# Fitting a minibinder to a phytanoyl-CoA dioxygenase family protein

A surface that mixes oily and polar side chains poses a chemical dilemma: covering the oily ones is favorable, but burying the polar ones is costly unless they find new partners. The target here, a phytanoyl-CoA dioxygenase family protein from an unclassified Synechococcus, offered such a surface to a 63-residue minibinder. All structures and binding outcomes below were computed, not measured.

Target sequence: MTRAGLGGLQGLATGFCTRSKLAKIAALLASPNADSQASPTSSGLETSVLEFGQHWDFRENLWKQHAELEQWLLEEEPAQLAANLLQSDQIWLLRDQTYFKPPGSEHTPWHQDALFIPVEGCTFLTLWIPLTPITGIDDAPLEYWQTPHACCHLLEGGSALSHYKHYERQWQQDDTWQHLTTLGLQPGDCSFHDGWTLHGSQGHRAAEQRLAFVAVYGCGEGVLSLNPSMAHAPTSLRSQVQLLRQGLHQSCFAGMKEGDPVPGYHNPWIRSRPSAKFPIHSSHTSQKA

Starting binder: MIEDFKLEKLRRIMRKINEVEDNDDLLAEFIEELLEEIKNIDDEEERKEAYEAFSRALYGQYF

Folding the sequences together gives this model.
């Protein structure tokens, strides 16, 4: 009925998980290879990638290695929150990932996740779970932008817009755009955003590293789409989308082909359903989201 | 295993990607250069590994 594809679901969930449980989860994220850098498994390319100062020390799909993490992501607080936010039990796990942002890391450019996920026909939700406190702007808090008045994909239909940087100036000058920051988030809290939520973060300037754990869920069924039409998008964005979709294909959909049904066998369904018992607290969530 | 001179080319391109600031057109140009060098790796398995490794390293900046 409505054609709205605007990222209308973003916010903060304070107290989403007890600090004790989060500490247990964080301990699982500490690899048996914690003494080495958090590098990919051995290949001829690992040294070259590590040498470039991987600004991001990340590992992904750790749920495949830890039954306790799988259970947490599919049955416990993250799954329960996702089911409640999306009001659905037709939710599946796309991936998990750690994000390690060391001091001096560059900013994360403004983007919308759904452009980079090689799937059409699904809604996506990211839970961003800090493992270290976000106490100041120098901790590179994740930031969101949302207009409460319009549901428009920044690149859909009007993809002549060429730069997220240009959008930033517009948002700052337009009072109808709402800004949300993850500043003040503590371990035990999380932020969430859907696949069309515009977001990014500034460079990390604090003395201590920023560590977060991310779970991305898909909702509903769709098809694998590696080569979407983007004739109206700027060249720079098209190149980024192509590369990122290929990377996520290898990471989350290995062996699947264009048009294959999603979720595939790599993407487990959650084992939770919406419940009134799971509280959602937000200081900046739009009532329309 | 990928030859050292090819790895060095990939390193140089990745460094440019990591050092570009606030210039989406240059970023796109460097990403296209990276894709072209990966495409020119003759061995299919090495090419797939390079694609995965560099794509994963790059997309960490966007999530």
């Amino acid at each position: 009925m409505t054609r709205a594809g605007l990222g209308g679901l973003q916010g903060l969930a304070t107290g989403f998980c007890t600090r004790s449980k989060l500490a247990k989860i964080a301990a699982l994220l500490a690899s048996p290879n914690a003494d080495s850098q958090a590098s990919p498994t051995s290949s001829g390319l690992e040294t070259s990638v590590l040498e470039f100062g991987q600004h991001w020390d990340f590992r992904e799909n750790l749920w495949k290695q830890h039954a306790e993490l799988e259970q947490w992501l599919l049955e416990e607080e993250p799954a329960q929150l996702a089911a409640n936010l999306l009001q659905s039990d037709q939710i599946w796990l796309l991936r998990d990932q750690t994000y390690f942002k060391p001091p001096g890391s560059e900013h994360t450019p403004w983007h919308q996740d759904a452009l980079f996920i090689p799937v059409e026909g699904c809604t996506f939700l990211t839970l961003w779970i800090p493992l270290t406190p976000i106490t100041g702007i120098d901790d590179a808090p994740l930031e969101y932008w949302q207009t409460p008045h319009a549901c428009c994909h920044l690149l859909e239909g009007g993809s002549a817009l060429s730069h997220y940087k240009h959008y930033e100036r517009q948002w700052q000058q337009d009072d109808t755009w709402q800004h949300l920051t993850t500043l003040g988030l503590q371990p035990g809290d999380c932020s969430f955003h859907d696949g069309w939520t515009l977001h990014g973060s500034q460079g990390h300037r604090a003395a201590e590293q920023r560590l977060a754990f991310v779970a991305v869920y898909g909702c509903g069924e769709g098809v694998l789409s590696l080569n979407p039409s983007m004739a109206h998008a700027p060249t720079s964005l098209r190149s980024q989308v192509q590369l990122l979709r290929q990377g996520l294909h290898q990471s989350c959909f290995a062996g699947m082909k264009e048009g294959d049904p999603v979720p595939g066998y790599h993407n487990p369904w959650i084992r939770s359903r919406p419940s009134a018992k799971f509280p959602i607290h937000s200081s900046h969530t739009s009532q329309k989201a | 295993m990928i030859e050292d001179f090819k790895l060095e080319k990939l390193r140089r391109i990745m460094r440019k990607i990591n050092e570009v600031e606030d210039n989406d057109d240059l970023l796109a140009e460097f990403i296209e250069e990276l894709l072209e060098e990966i495409k020119n790796i003759d061995d299919e398995e090495e090419r797939k590994e390079a694609y995965e490794a560099f794509s994963r390293a790059l997309y960490g900046q966007y999530f």

The starting binder had no reliably predicted position on the target. Each round made substitutions in the best design so far and was judged against it.

## Round 1: A53S

Binder A53, in helix 3, had no assignable contacts when it was changed to serine. In the predictions, the substitution appeared neutral. The added hydroxyl left the binder without a settled position, and the starting design was retained.

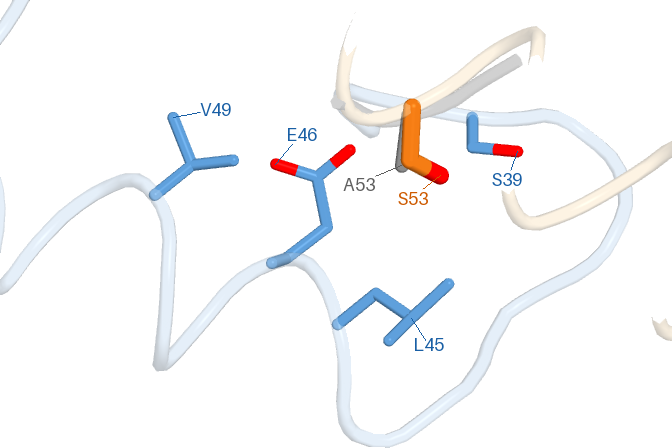
A53S near target L45, E46 and V49, with the old side chain gray, the new one orange and target residues blue. These views use one predicted model apiece and draw its polar contacts as dashes; only those that persist from model to model count as bonds in the text.

## Round 2: L10I + M14D + A28I

Binder L10 and M14 in helix 1 and A28 in helix 2 likewise had no known partners. The substitutions made the binder a worse predicted partner and were dropped. With the complex still uncertain, contacts could not explain why.

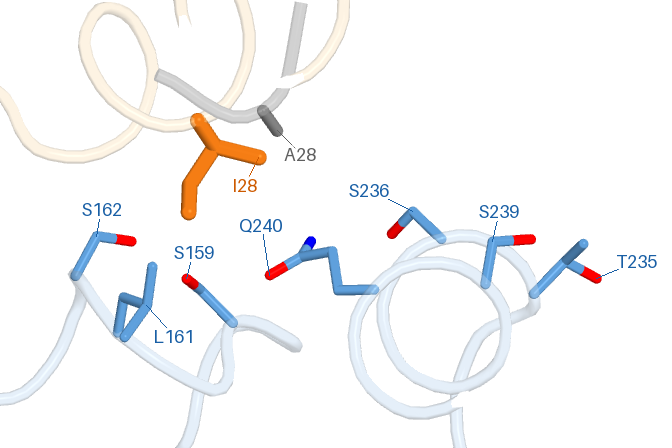
A28I with target T235, S236, S239 and Q240.

## Round 3: A53F + R56K

Binder A53 and R56, both in helix 3, also lacked defined contacts. When modeled, this pair appeared to enhance binding greatly, and it was carried forward.

A credible complex emerged. Binder F53 nestled among target L45, S48, V49 and F52, while binder K56 lay against target F58 and formed a salt bridge with target E60. Nonpolar burial and charge pairing may both have helped, but neither substitution was tested alone.

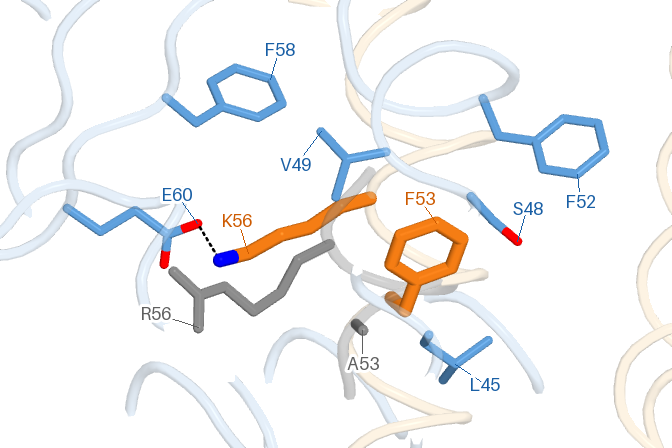
A53F + R56K with target L45, V49, F52, F58 and E60.

## Round 4: E52I + F53A + F63Y

Binder E52 touched target Q250 and sat near the like-charged target E60. Binder F53 covered the patch around target V49, and the terminal F63 met target Y99 and D113. These substitutions improved predicted binding and were kept.

The binder shifted. Its I52 still touched target Q250, A53 retained target L45 and V49, and Y63 grazed target P109. Binder L7 and R11 reached target S48, with R11 also pairing with target E51. Relief of charge repulsion was one plausible benefit, and the large ring at binder position 53 was evidently dispensable here.

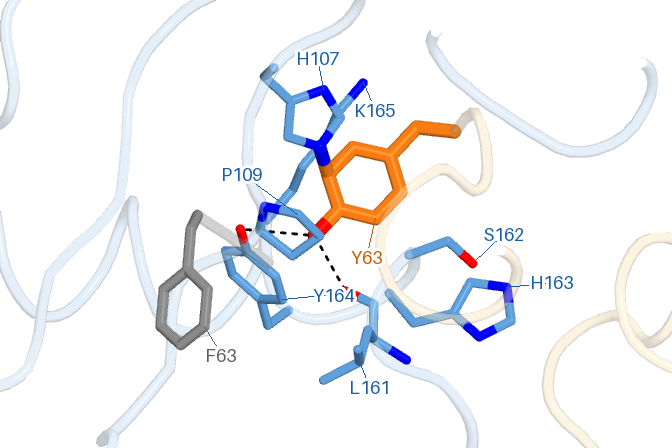
F63Y near target H107, P109 and L161, with the old binder laid onto the new pose.

## Round 5: D22V + I52T + A57D

Binder loop residue D22 brushed target H163, while I52 rested on target Q250 and A57 on target F52. The calculations indicated severely compromised binding, so the trio was discarded.

Binder V22 gained packing against target S162 and H163, but T52 made only glancing contacts and D57 had no steady partner. Binder R11 also lost its polar bonds. Placing a carboxylate beside an aromatic patch was a likely cost, though not an isolated one.

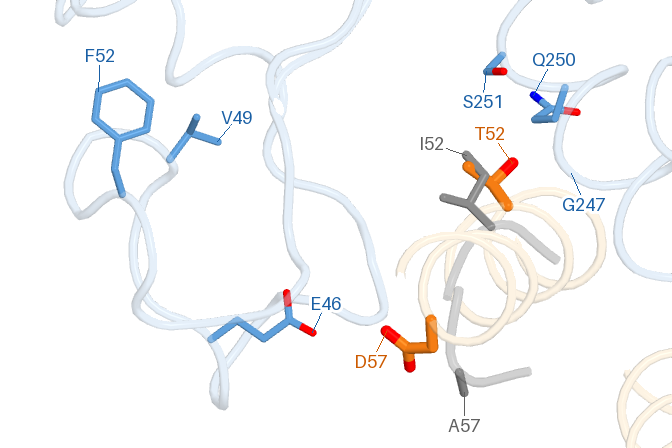
A57D + I52T with target V49, F52, G247 and Q250.

## Round 6: A57G + L58F + Y63L

Binder A57 touched target F52, L58 lay against target Q240, L243 and L244, and Y63 skimmed target P109. The substitutions made the binder bind worse in the model and were not kept.

Binder G57 only grazed target V49, and F58 lost target L244. Binder L63 reached that leucine and made backbone hydrogen bonds to target R95 and Y99. Those gains apparently failed to offset poorer packing along helix 3, which glycine may also have loosened.

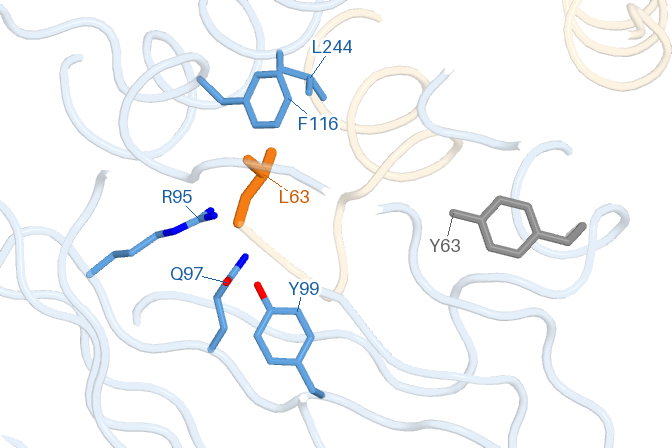
Y63L with target R95, Y99 and L244, with the old binder laid onto the new pose.

## Round 7: L27A + Y62F

Binder L27 in helix 2 rested on target S236, whereas Y62 had no consistent partner. This modeled pair appeared to impair binding and was dropped.

Binder F62 gained target P109 and L161, plus a backbone hydrogen bond to target H111. However, A27 merely brushed target L161, and binder D24 lost its hydrogen bonds to the backbone of target T235 and S236. Shortening the leucine may have unsettled helix 2.

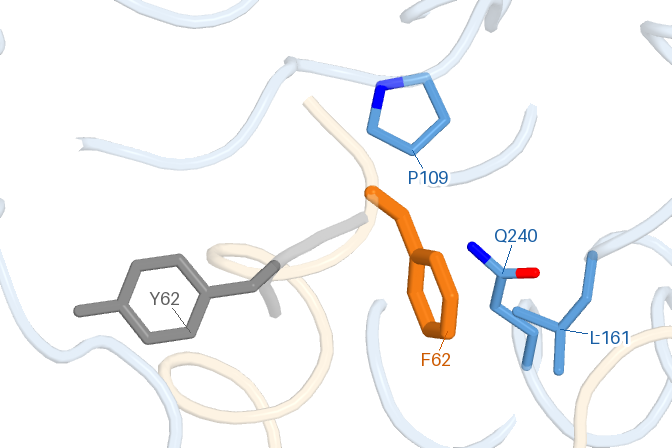
Y62F with target P109, L161 and Q240, with the old binder laid onto the new pose.

## Round 8: R15Y + A57M

Binder R15 formed a salt bridge with target E51, and both it and binder A57 touched target F52. Their replacement worsened predicted binding, leaving the best design so far unchanged.

Binder Y15 kept target F52, and M57 touched target V49 and F52. Yet both salt bridges to target E51 vanished, as did binder D24's bond to the target T235 backbone. The added bulk may have displaced neighboring contacts.

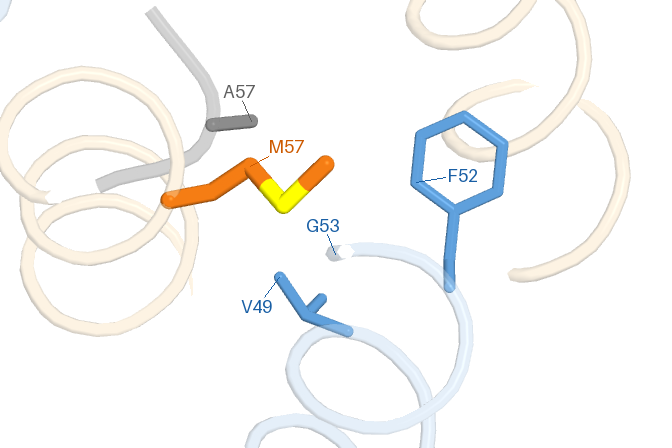
A57M with target V49, F52 and G53.

## Round 9: L7K + E21D + S55A

Binder L7 touched target S48, E21 had no regular contact, and S55 sat against target L243 and L244. According to the predictions, these substitutions sharply compromised binding, and they were discarded.

The binder moved. Its K7 found no lasting partner, D21 grazed target S162, and A55 lay against target L244 and G247. Binder R11 lost target S48 and R15 lost target E51, suggesting that helix 1 had slipped, though the responsible substitution was unclear.

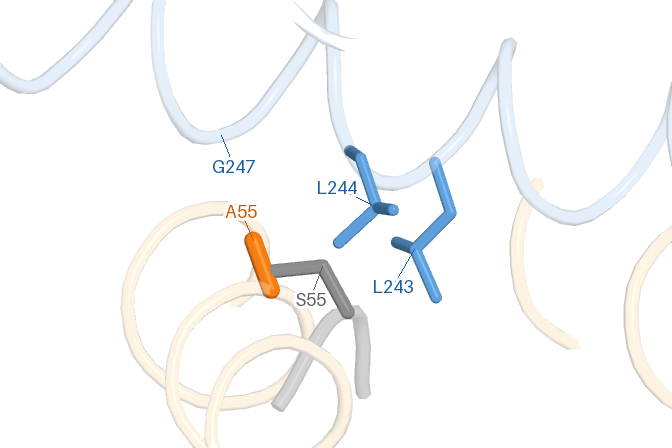
S55A with target L243, L244 and G247.

## Round 10: K48R

Binder K48 in helix 3 leaned against target Q250. Arginine made the binder bind better in the prediction and was carried forward.

Binder R48 kept that packing and added a hydrogen bond to the target Q250 backbone, while binder Y63 gained target T108 and H111. Arginine's longer reach and multiple donors probably suited the backbone carbonyl. This time the gain belonged to a single substitution.

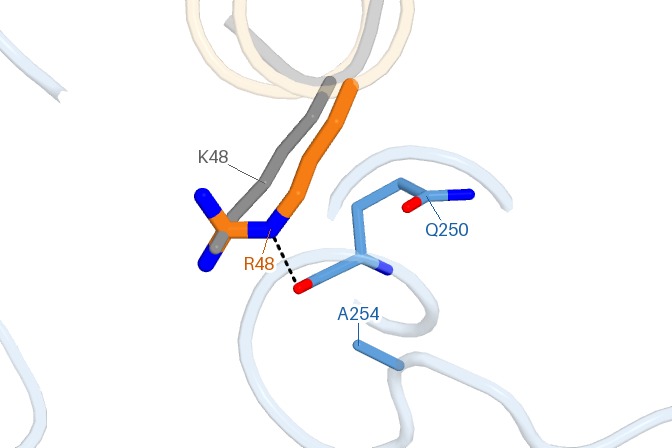
K48R with target Q250 and A254.

## Round 11: R11F

Binder R11 hydrogen-bonded to the backbone of target S48, paired with target E51 and touched target F52. Modeled alone, phenylalanine appeared to leave binding about the same, so it was not adopted.

Binder F11 covered target S48, V49 and F52, but both salt bridges to target E51 disappeared and binder A57 lost its packing. New nonpolar contact seemed roughly to balance those losses.

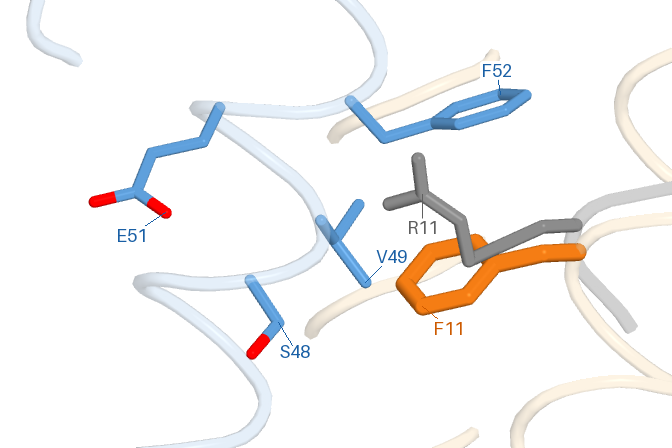
R11F with target S48, V49, E51 and F52.

## Round 12: R11F + Y59W + Y62F

Binder R11 still held target S48, E51 and F52. Binder Y59 touched target F116 and L244, and Y62 now rested on target P109 and L161. Together the substitutions improved predicted binding and were kept.

Binder F11 spread across target L45, S48, V49 and F52. Binder W59 added target W56 and H111 to the tyrosine's contacts, F62 retained target L161, and Y63 gained a hydrogen bond to target Q240. Since R11F alone was neutral, the broader tryptophan ring was a plausible contributor, although it was never isolated.

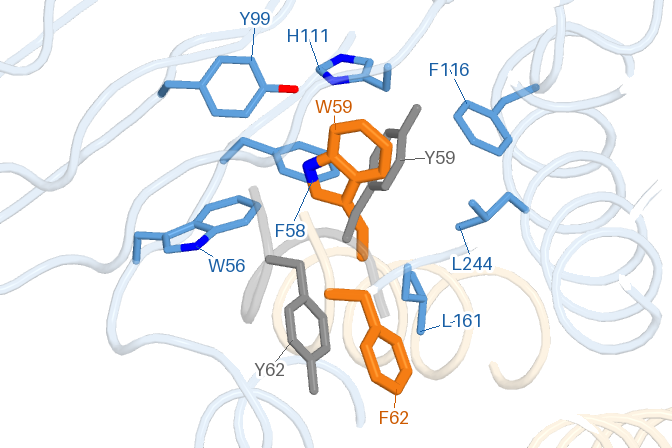
Y59W + Y62F with target W56, H111, F116, L161 and L244.

## Round 13: R48F + I52V + F54Y

Binder R48 hydrogen-bonded to target Q250, I52 touched target Q250 and S251, and F54 lay on target V49. The substitutions appeared to damage predicted binding severely and were dropped.

No dependable complex remained to inspect. Losing arginine's donors, shortening the isoleucine or adding a hydroxyl near the target valine could each have contributed.

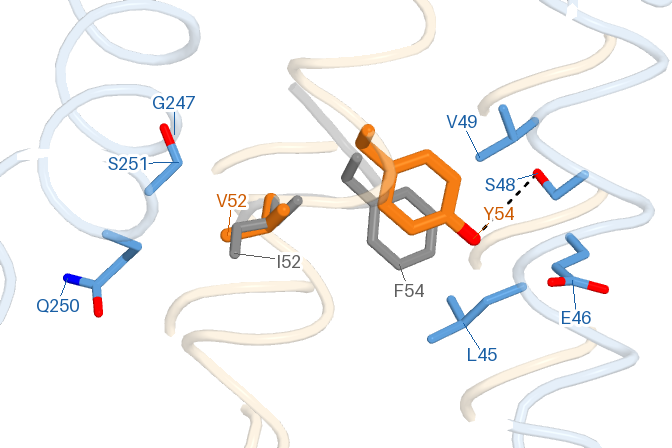
I52V + F54Y with target V49, G247, Q250 and S251.

## Round 14: L35W

Binder L35 in helix 2 fitted against target Q242 and L243. Tryptophan made the binder a far worse predicted partner and was rejected.

The binder again lacked a trustworthy placement. The bulky, rigid ring probably could not fit where leucine had met the target helix.

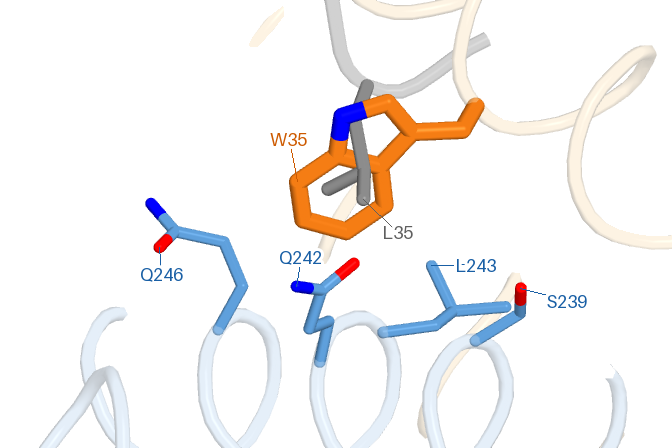
L35W with target S239, Q242, L243 and Q246.

## Round 15: M14L + Y51W

Binder M14 touched target F52, and Y51 lay along target Q246 and Q250. In the model, this pair appeared to impair binding, and it was not kept.

Binder L14 retained target F52 and W51 added target L243, but binder D24 lost its bonds to the target T235 and S236 backbone. The larger ring may have nudged helix 2 out of place.

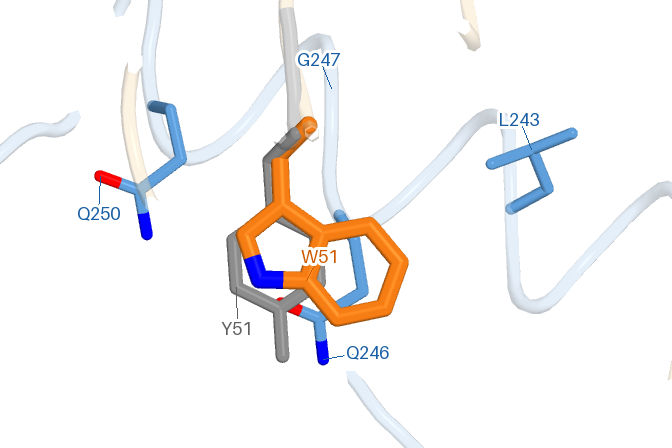
Y51W with target L243, Q246, G247 and Q250.

## The best design

The round 12 design was best overall, with a confidently modeled interface and far better predicted binding than the start. It carried R11F + K48R + E52I + R56K + Y59W + Y62F + F63Y.

Final binder: MIEDFKLEKLFRIMRKINEVEDNDDLLAEFIEELLEEIKNIDDEEERREAYIAFSKALWGQFY

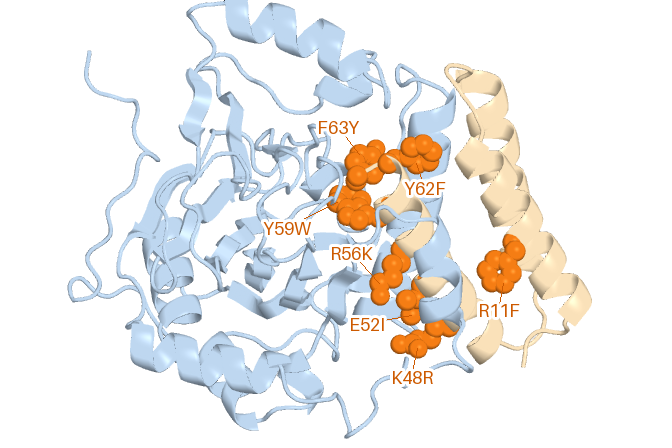
The final complex, with the target pale blue, the binder pale orange and side chains that differ from the start as orange spheres.

## What this target wants

The predictions favored nonpolar cover for target L45, V49 and F52, supplied by binder F11, M14 and F54, with small alanines at 53 and 57. Binder L35, S55 and L58 fitted around target L243. Aromatics at binder positions 59, 62 and 63 occupied the region around target H111, F116 and L161.

Favored polar contacts joined binder R48 to the target Q250 backbone, binder K56 to target D57 and F58, and binder D24 to target T235 and S236. Designs that lost D24's bonds there consistently fared worse.

The predictions argued most directly against tryptophan at binder position 35. Less certainly, because the substitutions came in groups, they disfavored acids at binder positions 52 and 57, smaller side chains than L27 or I52, and extra bulk at 51, 57 or 58.